# Binder design against a cyanobacterial R3H domain-containing protein

The target is an R3H domain-containing protein from Cyanophyceae.

Target sequence: MTDDPIAAGRVWLENVLALGGFKTTVAAIPSPLAEVATGYWLEIQDHSLSREQVNALLANNAQALDALQYLLNATSNLGQPREAQTAFTLELAGYRKARYAQLQEIAQQVARQVLETGQTVEIQSLTAAERRVVHTLVKTLSDRLETFSHGEEPDRRLVVQLKQQEPRALPLA

Starting binder sequence: SWLDDGDDGSDEYIIKKSISSIFVVFAALSPNDKSILNIAQVALSILRKLQKFFPDSKKVKKAIRYFERVVKIYKSR

In silico complex, binder last:
């Protein structure tokens, strides 16, 4: 195993794709959304892939792409302390960028709803990686909000709610 | 969770589902014995790492036995 986890991740992904007949290369870039999630994006070059190959990876809400992402992260990070872990996000044909824009909209809407009504909101149908993204987005939007995951897969959901708030300092009249 | 985020128990389910999702796609697009063997060997590599950290997991143990059988069947072809 190399001392460079980014290069190792790129090589792992290229090798696994090649085993499935996906003959392409992977580019590693620092996360373009560093304020939301640190780590690296691994961009699967799709110009060398057929339409059928791209569609197969993106079918069913990118189930196979998300599976590859999860397995890469598990392989790279298992047994590593938190500070040594590298978070990889897999990109194909703009899918991940579009999905994360959707998650930003969801986070803004949910944060506004909780702040305005005081009522807890639950977000379903997110992957574990997506729950982390939304968690970070909500924290960025307001320090009055907290989130946690609840339930078991596949029904595990992200709970967004108000923190227990300290009383405001009384104004001096 | 292997990311130390308090998500205990979820990783076993997600790993099994993830391997299955990749296996289905790869087998459908390249249904030959070498591709099946290669996918099973990748799955085993991941599962054996997971077993090292969750040695009491029945799901991981069962998945390992399944892919060991796949490797045995397809390695001789």
């Amino acid at each position: 195993m190399t001392d460079d986890p980014i290069a190792a991740g790129r090589v792992w992904l290229e090798n696994v794709l090649a085993l499935g007949g996906f003959k392409t290369t992977v580019a590693a870039i620092p996360s373009p959304l560093a304020e939301v999630a640190t780590g690296y994006w691994l961009e699967i070059q799709d110009h060398s892939l057929s339409r059928e190959q791209v569609n197969a990876l993106l079918a069913n809400n990118a189930q196979a792409l998300d599976a590859l992402q999860y397995l890469l992260n598990a392989t790279s990070n298992l047994g590593q302390p938190r500070e040594a872990q590298t978070a990889f996000t897999l990109e194909l044909a703009g899918y991940r960028k579009a999905r994360y824009a959707q998650l930003q909209e969801i986070a803004q809407q949910v944060a506004r709803q909780v702040l305005e009504t005081g009522q807890t909101v639950e977000i379903q149908s997110l992957t574990a990686a997506e729950r982390r993204v939304v968690h970070t987005l909500v924290k960025t939007l307001s320090d009055r909000l907290e989130t946690f995951s609840h339930g078991e897969e596949p029904d595990r959901r992200l709970v967004v709610q108000l923190k227990q708030q300290e009383p405001r300092a009384l104004p001096l009249a | 969770s292997w990311l130390d985020d308090g998500d205990d128990g979820s990783d076993e389910y997600i790993i099994k589902k993830s391997i299955s999702s990749i296996f289905v796609v790869f087998a459908a697009l390249s249904p030959n014995d070498k591709s099946i063997l290669n996918i099973a060997q990748v799955a085993l590599s991941i599962l054996r790492k997971l077993q090292k950290f969750f040695p009491d997991s029945k799901k991981v143990k069962k998945a390992i036995r399944y892919f060991e059988r796949v490797v045995k069947i397809y390695k001789s072809r």

All structures and effects on binding described here are computed rather than measured.

## The binder's N-terminal loop

The first candidate carries G9P, which is predicted to improve binding. The binder's G9 has no consistent contact with the target, whereas the backbone of P9 hydrogen-bonds to target Y70, and binder D11 loses its bond to that tyrosine. Binder S1 also gains contacts with target R82 and R132, and binder W2 with target A87. Proline restricts the backbone, so it may hold this flexible loop in a useful shape. The candidate becomes the parent, the best design so far, on which further changes are made and judged.

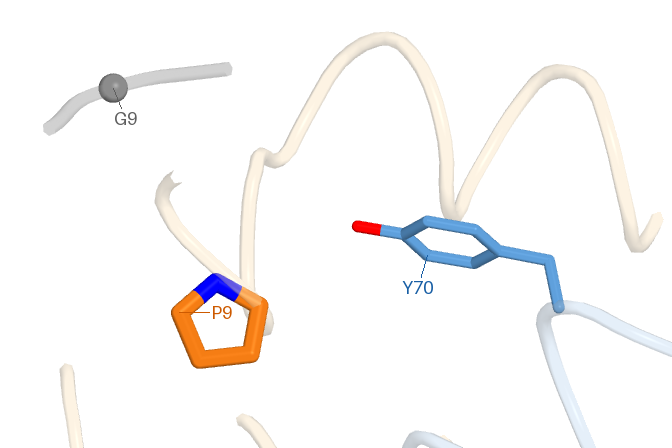
G9P beside target Y70, with the old binder overlaid on the new pose, the old side chain in gray, the new in orange and the target in blue. The close-ups each come from a single predicted structure, whose polar contacts are dashed; the description keeps to bonds found in a majority of the models.

With L3N, predicted affinity falls. The binder's L3 rests against target A128, but asparagine only grazes that area, and the backbone hydrogen bonds from binder G6 to target R156 and binder P9 to target Y70 disappear. A polar amide is probably a poor substitute for leucine against the alanine's methyl group. The parent keeps L3.

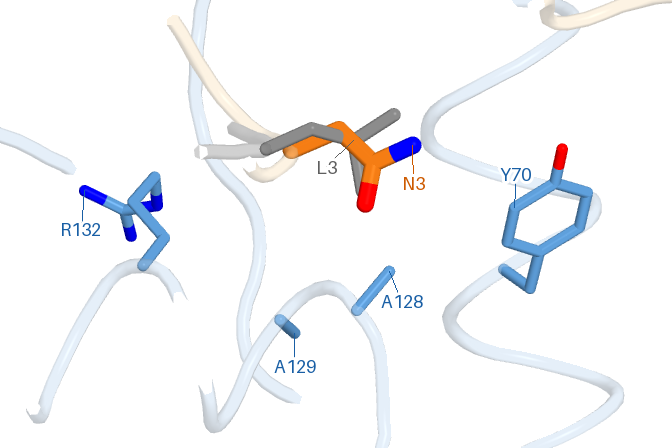
L3N with target Y70, A128, A129 and R132.

D5P+S35T is computed to be favorable. The binder's D5 forms a salt bridge with target R82, which P5 hardly reaches. Binder position 35, in helix 2, has no lasting target contact as either residue, although binder I46 gains one with target T75. A stiffer loop might outweigh the lost salt bridge, but neither change is tested alone. Both pass into the new parent.

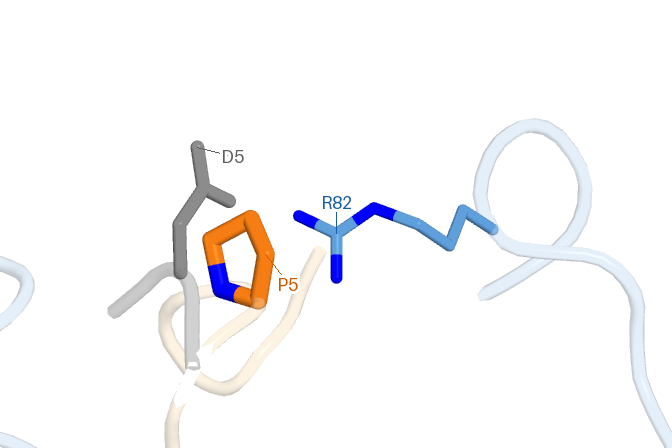
D5P near target R82.

The next candidate, L3T+D4E, is expected to be a weaker binder. Threonine loses the contacts that binder L3 makes with target Y70 and A128. The acid at binder position 4 leaves target R132 and H135 for a salt bridge with R131 and a hydrogen bond to S149, while binder G6 loses its bond to target R156. The new polar contacts apparently do not make up for the losses, and both changes are dropped.

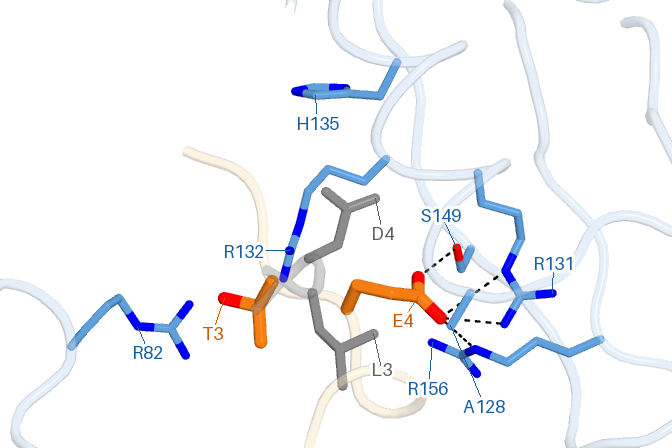
L3T+D4E among target R82, A128, R131, R132, H135, S149 and R156.

## The ends of the binder's helices

F53L is predicted to be neutral. At this position in binder helix 2, leucine lies against target loop residues L78 and G79 just as phenylalanine does, suggesting that the contact needs no aromatic ring. Elsewhere, binder D4 gains bonds to target R131 and S149 while other loop contacts are lost. The parent stays as it is.

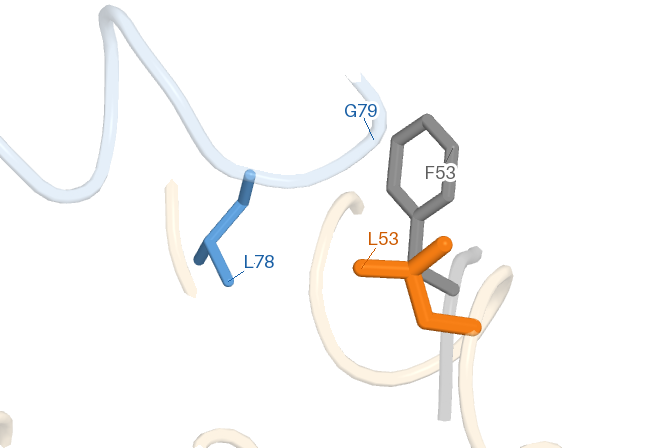
F53L beside target L78 and G79.

Predicted affinity is essentially unchanged by L29F+K75E. At the end of binder helix 1, F29 meets the same target residues as leucine: F22, E52, Q53 and A56. The site therefore seems to have room for a ring. Binder position 75, in helix 3, has no persistent target contact with either charge. Neither change is kept.

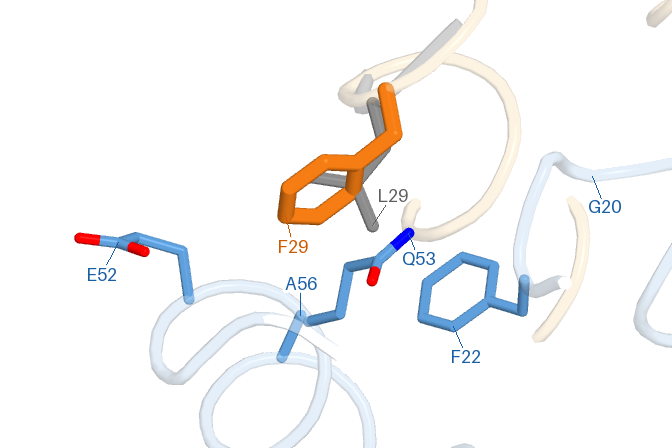
L29F with target G20, F22, E52, Q53 and A56.

## The loop and the start of helix 1

G6Y is predicted to impair binding. Tyrosine preserves the backbone hydrogen bond from binder position 6 to target R156 and adds a contact with target F148. However, binder D4 parts from target H135, and binder F54 from target L78. Glycine may allow a loop shape that tyrosine strains, though the contacts alone do not settle the cause. G6 stays.

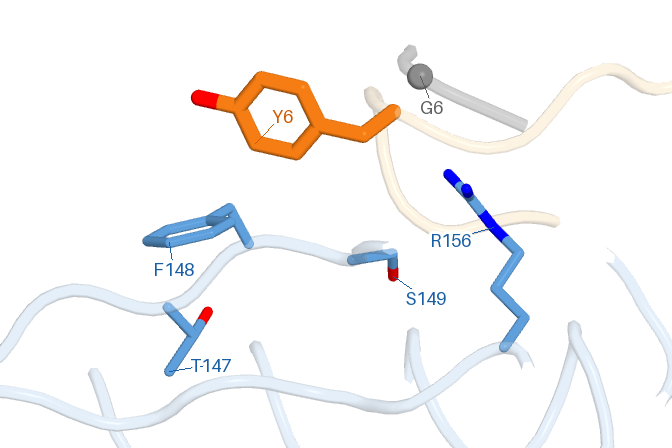
G6Y near target T147, F148, S149 and R156.

L3I is computed to be unfavorable. Isoleucine retains leucine's contact with target A128 but not with Y70, and binder G6 again loses its hydrogen bond to target R156. The two side chains are equal in size and similarly hydrophobic, so shape is the likely issue: isoleucine branches right next to the backbone. The change is discarded.

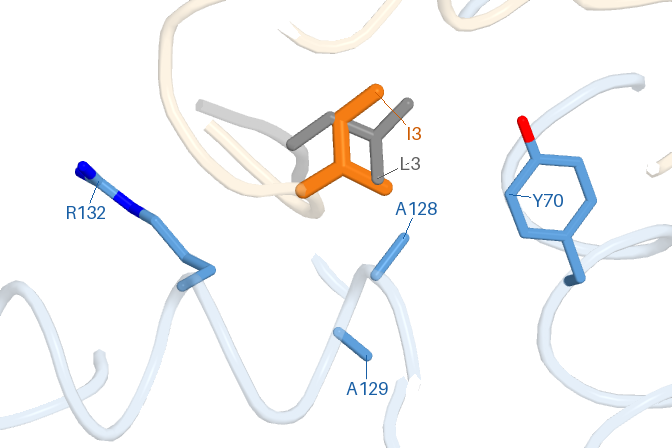
L3I with target Y70, A128, A129 and R132.

For L3F+I14V, predicted affinity falls. The binder's F3 reaches target A128 but lacks leucine's contact with Y70. In binder helix 1, the shorter V14 still touches target Y70 and E153, as isoleucine does. The earlier candidates make position 3 the more likely cause, but a cost from I14V cannot be excluded. The parent retains both original residues.

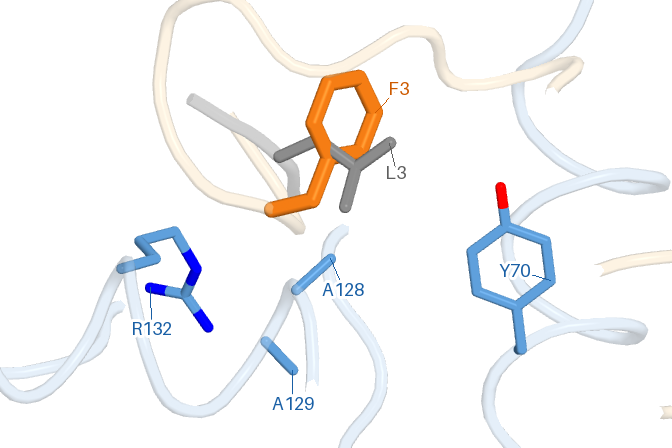
L3F with target Y70, A128, A129 and R132.

P9R is predicted to be deleterious. The backbone hydrogen bond from binder P9 to target Y70 is lost, and arginine finds no stable partner. Binder W2 and D4 also rearrange their contacts. Both glycine and arginine fare worse than proline here, which fits the idea that this position serves to constrain the loop. P9 is retained.

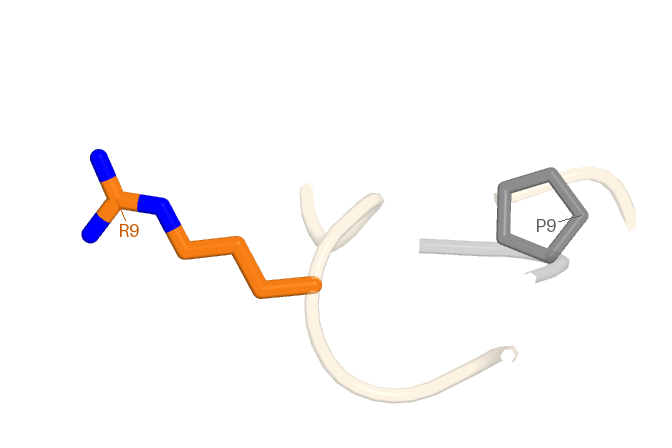
P9R with the old binder overlaid on the new pose and no target residue near enough to draw.

## The helical face and the adjoining loop

The N38V candidate is expected to be a weaker binder. Asparagine and valine at this site in binder helix 2 both lie against target L19, and no other contact changes, so the contacts leave the result unexplained. A hydrophobic neighbor does not guarantee that a hydrophobic replacement will help. N38 remains.

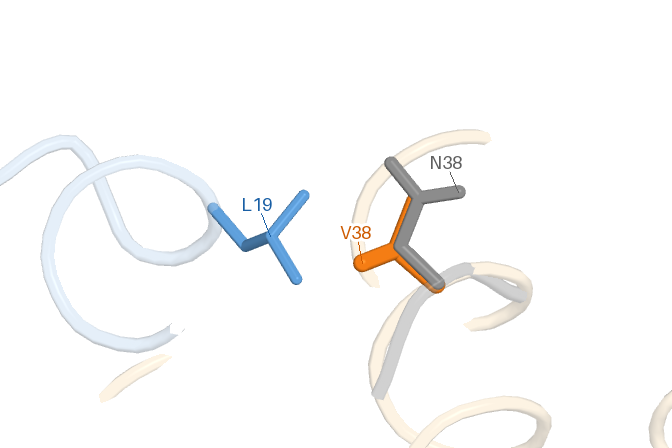
N38V beside target L19.

I15M+S18E is predicted to impair binding severely. Both positions are in binder helix 1. M15 adds target L71 to isoleucine's contact with Y70, and E18 adds target Y70 to serine's contacts with A67 and L71. A plausible reading is that glutamate forces a large, charged group against a mostly nonpolar surface where serine fits easily. Methionine may share the blame, and neither change is carried forward.

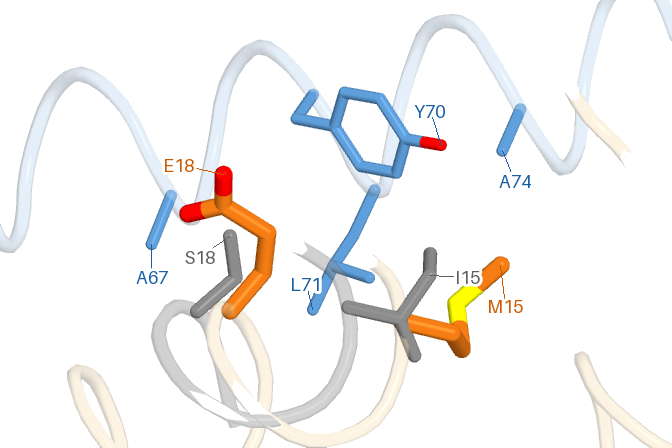
I15M+S18E with target A67, Y70, L71 and A74.

With L3V+D11E, predicted affinity falls sharply. Valine loses the contacts of binder L3 with target Y70 and A128. Binder D11, in the loop just before helix 1, only brushes target E153, and E11 has no regular partner. The larger disturbance is at binder W2, which leaves target Y70, N73 and A74 and meets H135 instead. Displacing this tryptophan could explain the size of the drop, though either change might be responsible. The parent is unchanged.

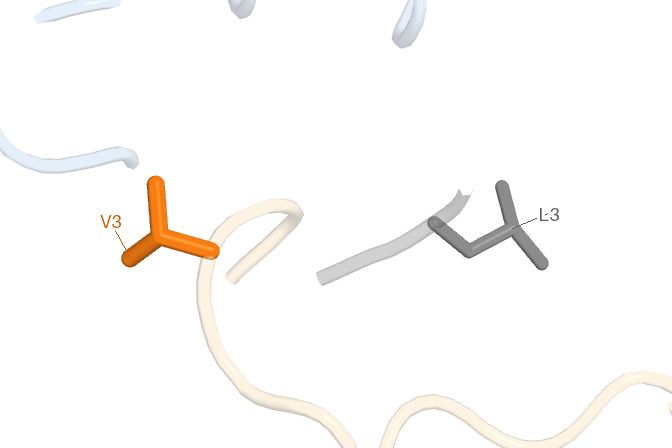
L3V with the old binder overlaid on the new pose and no target residue within drawing range.

L29F+F53V is predicted to be beneficial. The binder's F29 keeps leucine's contacts with target F22, E52, Q53 and A56, while the smaller V53 largely withdraws from target L78 and G79. In the loop, binder W2 gains a hydrogen bond to target Q85, and binder D4 moves from target R132 and H135 to A128 and R131, as binder L3 leaves target A128.

Similar loop shifts occur in unfavorable candidates, so they do not clearly explain the gain. L29F is neutral when paired with K75E, which hints at a role for F53V or for the combination, but neither is isolated. This candidate becomes the parent.

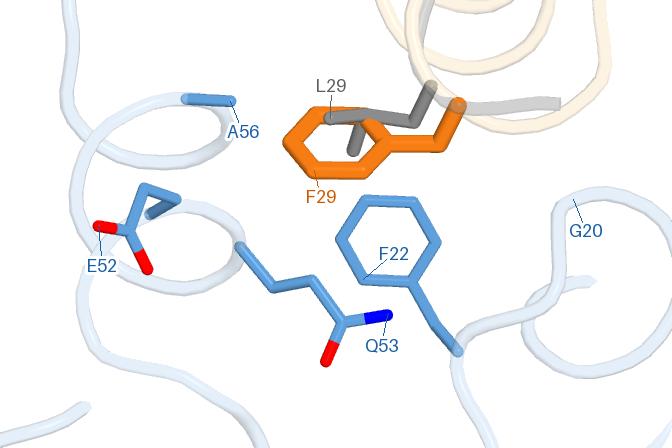
L29F among target G20, F22, E52, Q53 and A56.

N38F+V42F is computed to be strongly unfavorable. In binder helix 2, F38 keeps asparagine's contact with target L19. Binder V42 only skims target W12, V16 and L19, whereas F42 presses against W12 and V16. The bonds from binder W2 to target Q85 and binder D4 to target R131 are lost. Two large rings one turn apart may crowd the interface and shift the binder, though their separate effects are unknown. Both are rejected.

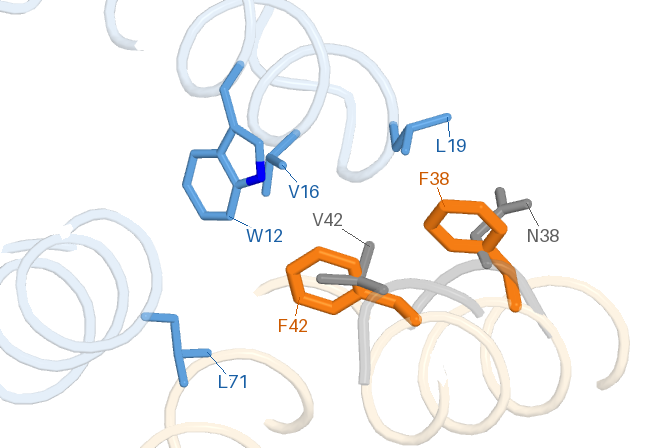
N38F+V42F with target W12, V16, L19 and L71.

## The whole interface

The best design overall carries D5P+G9P+L29F+S35T+F53V and is predicted to bind far better than the starting binder, with a confidently modelled interface.

Final binder sequence: SWLDPGDDPSDEYIIKKSISSIFVVFAAFSPNDKTILNIAQVALSILRKLQKVFPDSKKVKKAIRYFERVVKIYKSR

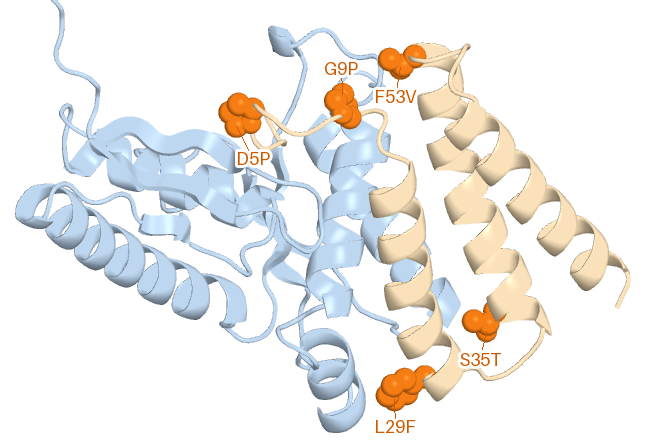
The final complex, with the target in pale blue, the binder in pale orange and side chains that differ from the start as orange spheres.

The predictions favor a binder with a largely hydrophobic helical face. Binder I19, I22 and I46 gather around target L71, binder V25, F26 and F29 around target F22, and binder L50 meets target L78. Polar binder residues S21, S30 and K49 add hydrogen bonds to target Q63, G20 and T75, respectively. Of these positions only 29 is varied, and it accommodates leucine or phenylalanine; the other roles are inferred from the modelled structure. Binder position 53 does not appear to need a ring.

In the binder's N-terminal loop, the predictions favor W2 seated against target Y70, N73 and A74, and acidic residues at positions 4 and 7 facing target R131, with D7 also pairing with target R156. They prefer proline at binder position 9, glycine at 6 and leucine at 3, even though L3 has no firm contact in the final model. Proline at 5 is supported only together with S35T.

The changes to avoid, according to the predictions, are those that unseat binder W2, valine at 38, paired aromatic rings at 38 and 42, and methionine at 15 combined with glutamate in place of the small S18.